How does an antibody grip a surface that mixes oily side chains, aromatic rings and charged groups? The site on this Streptomyces peptidoglycan-binding domain-containing protein spans helices and their adjoining loops. Its greasy parts need covering, while any polar group buried along the way needs a hydrogen-bonding partner. All the structures and binding effects here come from computation, and none from measurement.

The target sequence is: TPTPTPPAADPDGPGTLREGATGPEVTELQERLLRIPDVYRDGSTSGRYDPALTAAVARFQLWYGIRGDETGVYGNDTRLALESRTAPVVD

The starting antibody Fv, for which no reliable binding position is predicted, is: VH: QVQLQQWGAGLLKPSETLSLTCGVYGESVSGNHWSWVRQPPGKRLEWIGEINQYGHTIYHPSLKSRVTISLDMSKNQFSLNLTSVTAADTAVYFCARSRWPGIEGSGPWGQGTLVTVSS VL: DIQMTQSPSFVSASVGDRVTITCRASQGIAKFVAWYQQKPGKAPKLVIYAGSKLQSGVPSRFSGSGSGTEFTLTISSLQPEDFATYYCQHLGIYTSFGQGTKLEIK

Co-folded model of the target and the binder:
Amino acid sequence: TPTPTPPAADPDGPGTLREGATGPEVTELQERLLRIPDVYRDGSTSGRYDPALTAAVARFQLWYGIRGDETGVYGNDTRLALESRTAPVVD
Amino acid sequence: QVQLQQWGAGLLKPSETLSLTCGVYGESVSGNHWSWVRQPPGKRLEWIGEINQYGHTIYHPSLKSRVTISLDMSKNQFSLNLTSVTAADTAVYFCARSRWPGIEGSGPWGQGTLVTVSS
Amino acid sequence: DIQMTQSPSFVSASVGDRVTITCRASQGIAKFVAWYQQKPGKAPKLVIYAGSKLQSGVPSRFSGSGSGTEFTLTISSLQPEDFATYYCQHLGIYTSFGQGTKLEIK
């Protein structure tokens, strides 16, 4: 039997989300972006990483100076910046 | 190496408009966010707002109706206008750089301008 | 919005002492806290960011720790130049500062 293959390296790091992704992590991304002024106007919490979400992520990256991730891709640097600005709600 | 120097009138009467300018030296304003923070005498620092190179602003909700932050790319400066001042606006006002806002904190800062609103 | 509460408000200490200042956030903010030192008549100076990362040029006797809602700034051996007021700041949107801790020489 072949040697177990480690998970494919994500070029932007573990937990990266990009266009085509679905699920609760995408919903969380959408909810956080809606809290940032003017980045994701009329956006949704669909749980689908669609082209509108790609554009919103790119806009967040550009406006907030995030340079460590591919444009429009929610990688480690973008996640850190967004999470720091939208600290978890614990109510 | 990056330095911020600020200027503007320090003595105002009620209802006037506070106007301060921050000059940025050693770096272009186009690469960062730029913020204003104030400190009333003997009290904590209060964030006022920020602006980026694309003119996008975020203001503290309590001040949003009176505050304007502007960027002048040609002069490498950014400015603060606060309308309809009252004695409650008396404070030392600071400009600051926020390279990665939300991550790196703010710095360097301008030297501060004491603004006094008298009756 | 998130409130930052510092304790103690005032510390009287001697050169060589170890001092710990605490900052509590009203909601969880992970590690997204900065600490500043401010001397009278001067602008604040960034000391610690992202909870524990030391700003360039800041002496290693300063350290930060904590996550979630409780954060500390520690000075392991006070020097004369460390007497100042210290502020924490949450780094989220509509950021805010703690009320400050004044550190004075005993």
């Amino acid at each position: 039997t072949p040697t177990p293959t480690p998970p494919a390296a994500d070029p932007d790091g573990p937990g990266t989300l990009r266009e085509g992704a679905t699920g609760p992590e995408v919903t969380e991304l959408q909810e956080r972006l809606l809290r940032i002024p003017d980045v994701y106007r009329d956006g949704s919490t669909s749980g689908r990483y669609d082209p509108a979400l790609t554009a919103a992520v790119a806009r967040f990256q550009l406006w907030y100076g995030i340079r460590g991730d591919e444009t429009g891709v929610y990688g480690n640097d973008t996640r850190l910046a967004l999470e720091s600005r939208t600290a978890p709600v614990v109510d | 190496q990056v330095q911020l120097q600020q200027w503007g009138a320090g003595l105002l009467k009620p209802s006037e408009t506070l106007s301060l300018t921050c000059g940025v030296y050693g770096e272009s304003v186009s690469g960062n966010h730029w913020s204003w923070v104030r400190q009333p005498p003997g009290k904590r620092l209060e964030w006022i707002g920020e602006i980026n190179q694309y003119g996008h602003t975020i203001y503290h909700p309590s001040l949003k109706s009176r505050v304007t932050i502007s960027l002048d790319m040609s002069k490498n400066q950014f400015s603060l206008n606060l309308t309809s001042v009252t004695a409650a606006d008396t404070a030392v006002y600071f400009c600051a750089r926020s390279r990665w806002p939300g991550i790196e904190g703010s710095g360097p800062w301008g030297q501060g301008t004491l603004v006094t609103v008298s009756s | 919005d998130i409130q930052m509460t510092q304790s103690p408000s005032f510390v009287s200490a001697s050169v060589g002492d170890r001092v710990t200042i605490t900052c509590r956030a009203s909601q969880g903010i992970a590690k997204f806290v900065a600490w500043y030192q401010q001397k009278p008549g001067k602008a604040p100076k960034l000391v610690i960011y992202a909870g524990s990362k030391l700003q360039s040029g800041v002496p290693s006797r300063f350290s930060g720790s904590g996550s979630g809602t409780e954060f500390t700034l520690t000075i392991s051996s006070l020097q004369p130049e460390d007497f100042a007021t210290y502020y924490c700041q949450h780094l989220g949107i509509y950021t805010s500062f703690g009320q400050g801790t004044k550190l004075e020489i005993k």

Numbering runs sequentially along each chain. HC and LC mark the antibody's heavy and light chains, and residues without either prefix belong to the target.

## Moving a proline

HC P101I, in CDR-H3, comes with LC I93P, in CDR-L3. Neither original residue has a contact we can trust. Is binding tighter, looser or the same?

Looser, by prediction, so the starting design stays. The mutant also lacks a settled position, leaving no contacts to explain the result.

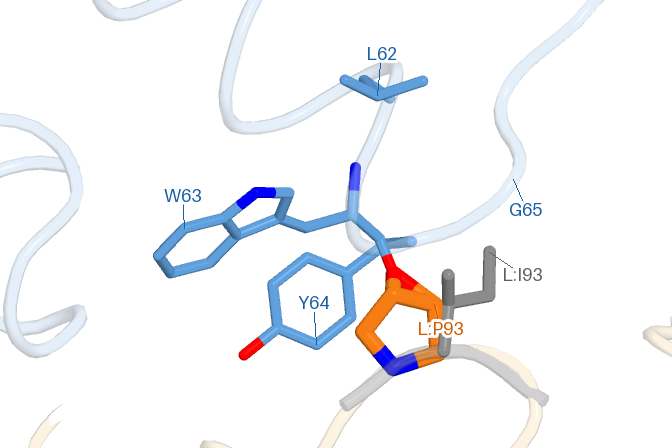
LC I93P near target L62, W63, Y64 and G65, with the old binder laid onto the new pose (old side chain gray, new orange, target blue). Dashes in these pictures mark polar contacts in a single prediction; a bond that most other predictions lack is treated as absent in the text.

## An indole and an amide

HC I103W and LC L91N alter the same two unplaced loops. Gain, loss or wash?

A predicted gain, and this becomes the best design so far. The antibody now docks, with HC W103 against A81 and LC N91 grazing R85. A small alanine plausibly leaves room for a broad ring to lie along the helix, though the replacements share the credit.

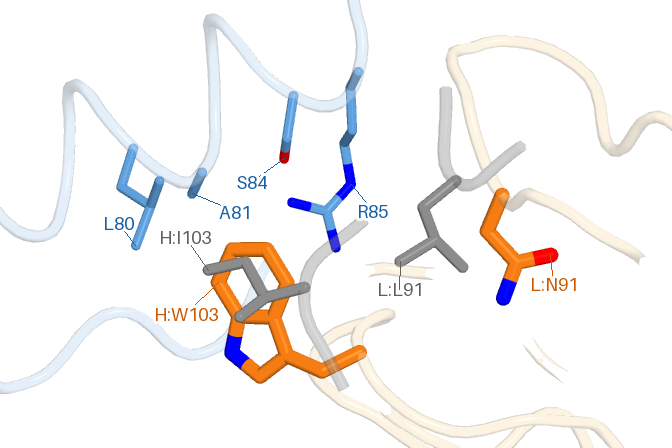
HC I103W and LC L91N beside target L80, A81, S84 and R85.

## Phenylalanine in CDR-H3

HC W103 rests on A81. Would HC W103F mature affinity?

No, predicted affinity erodes sharply, and the docking becomes unreliable. Being aromatic is evidently not enough: the indole's greater area and reach probably matter. The tryptophan stays.

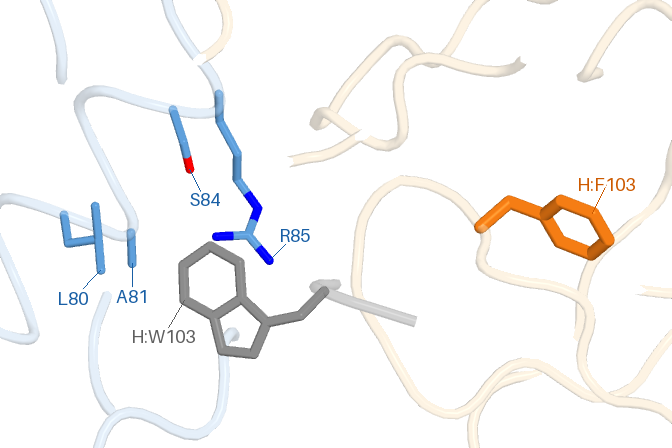
HC W103F laid onto the earlier pose, near target L80, A81, S84 and R85.

## Arginine in CDR-H2

HC H56 lies against W63. What is the verdict on HC H56R?

Predicted binding is looser, and the mutant has no dependable placement. A compact ring may fit beside W63 better than a long, charged chain does, so the histidine stays.

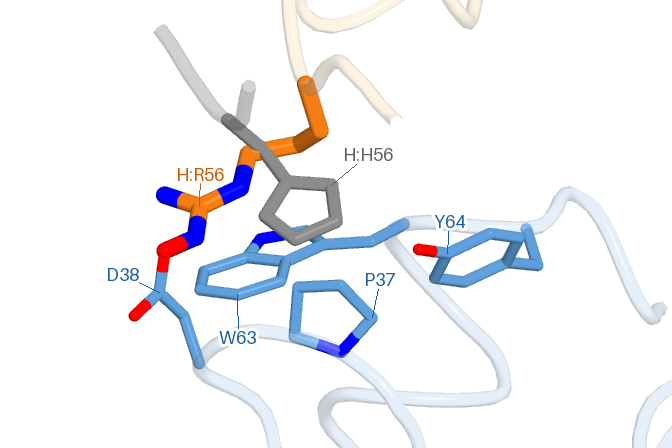
HC H56R with target P37, D38, W63 and Y64.

## The neighbouring threonine

Next door, HC T57 has no lasting hold on the target. Does HC T57I bring a gain, a loss or a wash?

The prediction is a wash, and it is not carried forward. HC I57 brushes P37 and HC H56 picks up Y64, but such a marginal position seems to bury too little to matter.

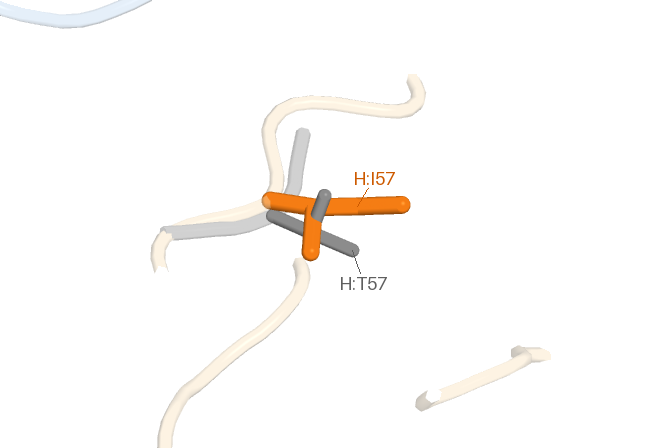
HC T57I, with no target residue near enough to draw.

## Alanine for proline

HC P101 hydrogen-bonds to R85 through its backbone. Is HC P101A an affinity-maturing change?

No, predicted affinity stays about flat, and the proline remains. The antibody shifts, HC A101 makes no persistent contact, and LC I93 reaches P37. The proline ring itself appears to contribute little.

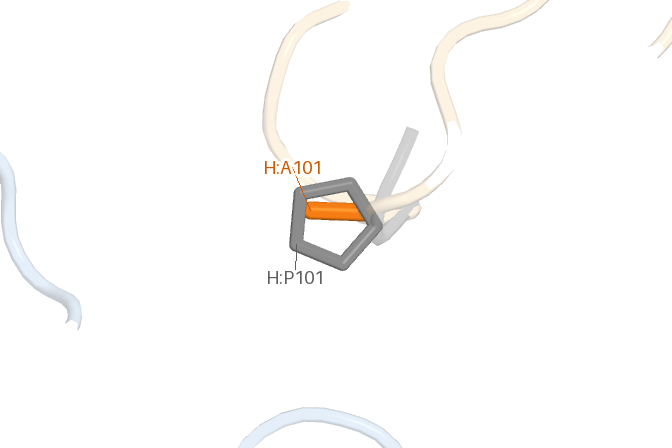
HC P101A with the old binder laid onto the new pose and no target residue in drawing range.

## Lysine for tyrosine

HC Y54, in CDR-H2, covers L62 and W63. Does HC Y54K make binding tighter, looser or no different?

Much looser in the prediction, with no trustworthy docking, so the tyrosine stays. Leucine and tryptophan offer a largely nonpolar surface, which a broad ring probably covers far better than a flexible chain with a charged tip.

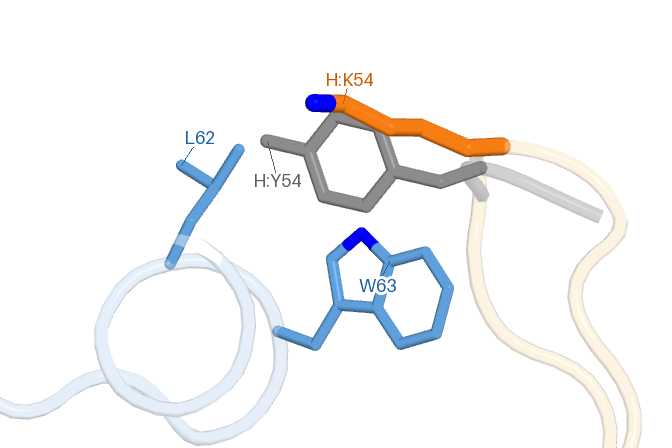
HC Y54K laid onto the earlier pose, beside target L62 and W63.

## Longer chains in CDR-H2

HC N52 just reaches W63, and HC I58 sits against P37. Are HC N52R and HC I58M together a gain, a loss or a wash?

A large predicted loss, so neither is kept. The complex no longer settles. Arginine may crowd W63, or methionine may fit P37 less snugly than branched isoleucine, but we cannot separate the two.

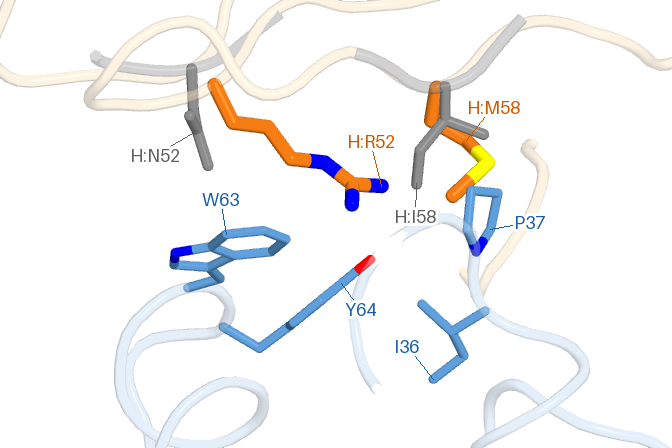
HC N52R and HC I58M laid onto the earlier pose, near target I36, P37, W63 and Y64.

## Threonines in CDR-L3

LC H90 hydrogen-bonds to the backbone of S84. LC I93 touches R35 and T86 and pairs its backbone with that of R85. Would LC H90T with LC I93T mature affinity?

No, computed affinity falls steeply, the placement turns uncertain, and both are dropped. Threonine may be too short to reach S84 from LC 90, and it offers less nonpolar surface at LC 93. Either could be responsible.

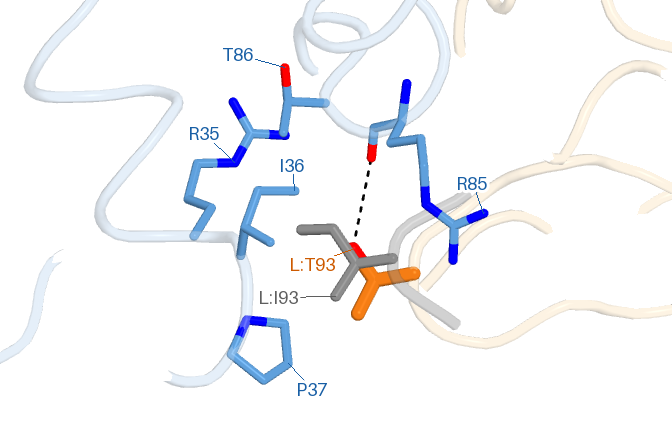
LC I93T with target R35, I36, P37, R85 and T86.

## Moving a tryptophan

HC H56 meets W63, while HC W103 meets A81. What is the verdict on HC H56W plus HC W103L?

Far looser, the model says, and it finds no convincing arrangement. Neither is kept. Losing the HC 103 indole is already costly on its own, so this mutant says little about tryptophan at HC 56.

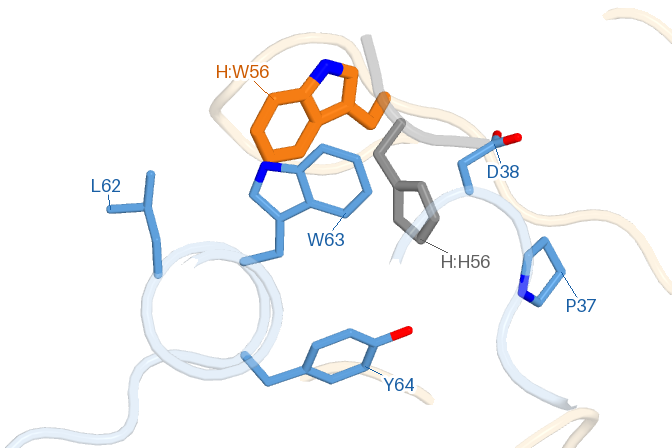
HC H56W laid onto the earlier pose, near target P37, D38, L62, W63 and Y64.

## Leucines in the light chain

LC F32, in CDR-L1, leans on L80 and S84, and LC I93 lies by R35, R85 and T86. Are LC F32L and LC I93L a gain, a loss or a wash?

A heavy predicted loss, without a reliable docking, and both are discarded. The side chains remain hydrophobic, so shape is the likely issue, whether the missing flat ring or the relocated branch.

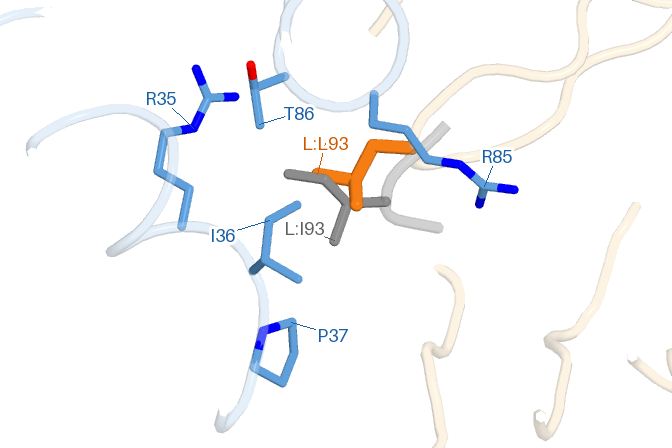
LC I93L with target R35, I36, P37, R85 and T86.

## Methionine and leucine

HC W103M replaces the ring on A81, and LC A30L enlarges a CDR-L1 residue that skims L80. Does the pair mature affinity?

No, modelled affinity erodes, and the pair is set aside. LC L30 meets S84 and HC H56 hydrogen-bonds to D38, but HC M103 finds no stable contact. The additions apparently fail to make up for the indole.

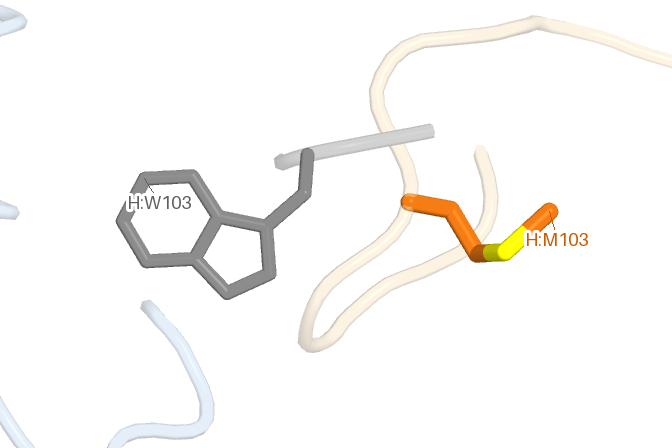
HC W103M with the old binder laid onto the new pose and no target residue close enough to show.

## One ring out, one ring in

HC W100 spans W63, Y64 and G65, whereas LC G92 hardly reaches R85. With HC W100L and LC G92Y, is binding tighter, looser or the same?

Tighter, by prediction, making this the best design so far. HC L100 keeps only Y64, but LC Y92 stretches along S84, R85, T86 and A87 and hydrogen-bonds to the T86 backbone. LC N91 takes over bonding to S84 from LC H90, LC I93 moves from R35 to I36, and LC Q27 leaves A87. Tyrosine plausibly covers surface that glycine leaves bare, though neither replacement is tested alone.

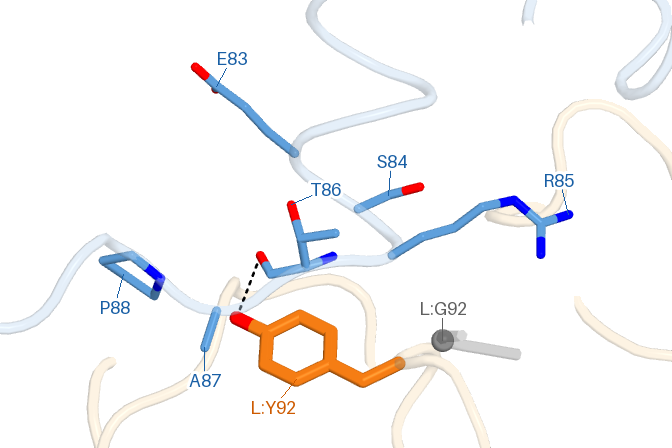
LC G92Y beside target E83, S84, R85, T86, A87 and P88.

## Reshaping CDR-H3

HC L100 touches Y64, and HC W103 now covers both L80 and A81. Do HC L100F and HC W103P give a gain, a loss or a wash?

A large predicted loss, with the docking in doubt, so neither stays. Proline removes the indole and constrains the loop, which could explain the result without any fault in the phenylalanine.

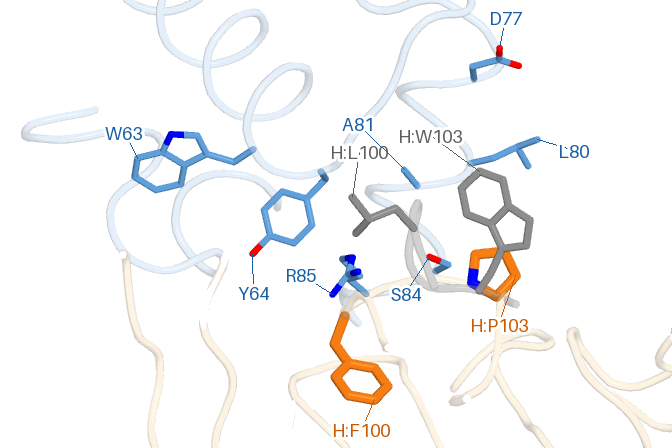
HC L100F and HC W103P laid onto the earlier pose, near target W63, Y64, D77, L80, A81, S84 and R85.

## Two tyrosines replaced

HC Y54 lies on L62 and W63, and LC Y92 runs from S84 to A87. Would HC Y54H with LC Y92G mature affinity?

No, predicted affinity drops, and both tyrosines remain. HC H54 holds W63 but loses L62. LC G92 has only a backbone bond to R85, and its neighbours revert to their earlier contacts. Both replacements give up covered surface, so either may contribute.

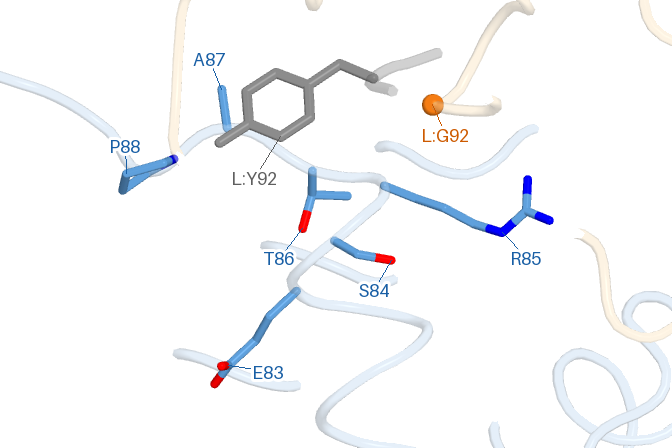
LC Y92G beside target E83, S84, R85, T86, A87 and P88.

## Arginine for proline

HC P101 still offers its backbone bond to R85. What is the verdict on HC P101R?

Much tighter in the prediction, and it becomes the best design so far. HC R101 lies against A81 and hydrogen-bonds to the backbones of Y64 and G65. HC N52 now bonds to the W63 backbone, and HC H56 trades D38 for packing and hydrogen bonding with Y64. HC L100 releases Y64, and LC N91 releases the S84 backbone.

Why arginine, when alanine is neutral in prediction and isoleucine appears only in a poorer double mutant? Probably because it combines reach with hydrogen-bond donors suited to backbone carbonyls.

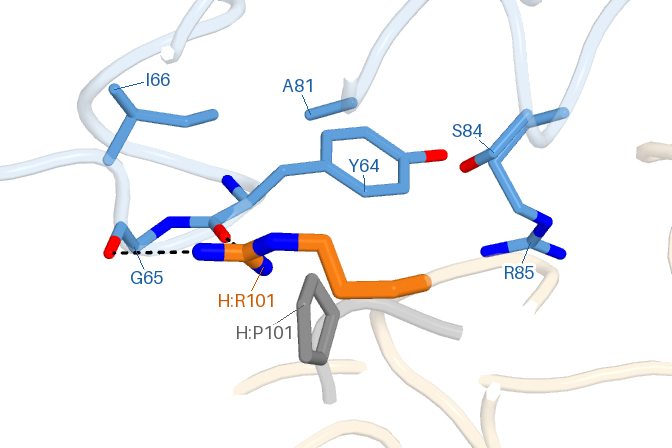
HC P101R near target Y64, G65, I66, A81, S84 and R85, with the old binder laid onto the new pose.

## One methyl group

LC I93 nestles against I36, Y64 and R85, pairing backbones with R85. Is LC I93V a gain, a loss or a wash?

A predicted loss, so isoleucine stays. Valine keeps the backbone bond but loses the packing. HC H56 returns from Y64 to D38, and HC N52 lets go of W63. The extra methyl seems to help seat the wider interface.

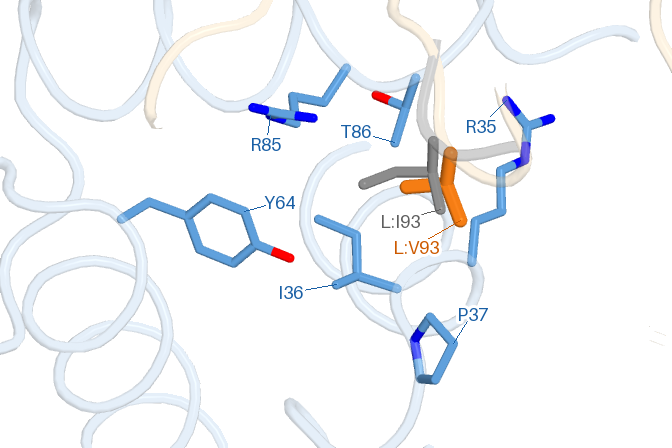
LC I93V with target R35, I36, P37, Y64, R85 and T86.

## What this target asks for

The best design overall carries HC W100L, HC P101R, HC I103W, LC L91N and LC G92Y. It docks with confidence and is predicted to bind far better than the start.

Its sequence is: VH: QVQLQQWGAGLLKPSETLSLTCGVYGESVSGNHWSWVRQPPGKRLEWIGEINQYGHTIYHPSLKSRVTISLDMSKNQFSLNLTSVTAADTAVYFCARSRLRGWEGSGPWGQGTLVTVSS VL: DIQMTQSPSFVSASVGDRVTITCRASQGIAKFVAWYQQKPGKAPKLVIYAGSKLQSGVPSRFSGSGSGTEFTLTISSLQPEDFATYYCQHNYIYTSFGQGTKLEIK

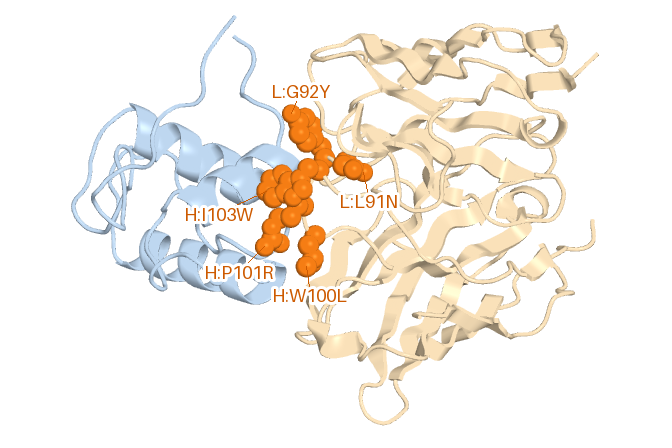
The final complex, with the target pale blue, the binder pale orange and side chains that differ from the start as orange spheres.

The predictions favor broad rings over the helices: tryptophan at HC 103 on L80, A81 and S84, and tyrosine at HC 54 on L62 and W63. LC Y92 along S84 to A87 and LC F32 on S84 fit that pattern, though they are only tested in paired replacements. Isoleucine suits LC 93, against I36, Y64 and R85, and HC I58 covers P37.

They also favor hydrogen bonds to the target's backbone, above all from arginine at HC 101 to Y64 and G65. HC H33 and HC N52 bond to the W63 backbone, while HC H56 engages W63 and Y64. R85 is held by backbone bonds from HC R99, HC L100, LC N91 and LC I93, despite the like charge of HC R99, and the HC G102 backbone bonds to S84.

The predictions disfavor smaller side chains at HC 103 or LC 93, lysine at HC 54 and arginine at HC 56. They reward a long positive side chain where it reaches backbone carbonyls, and penalize it where it displaces a ring from W63.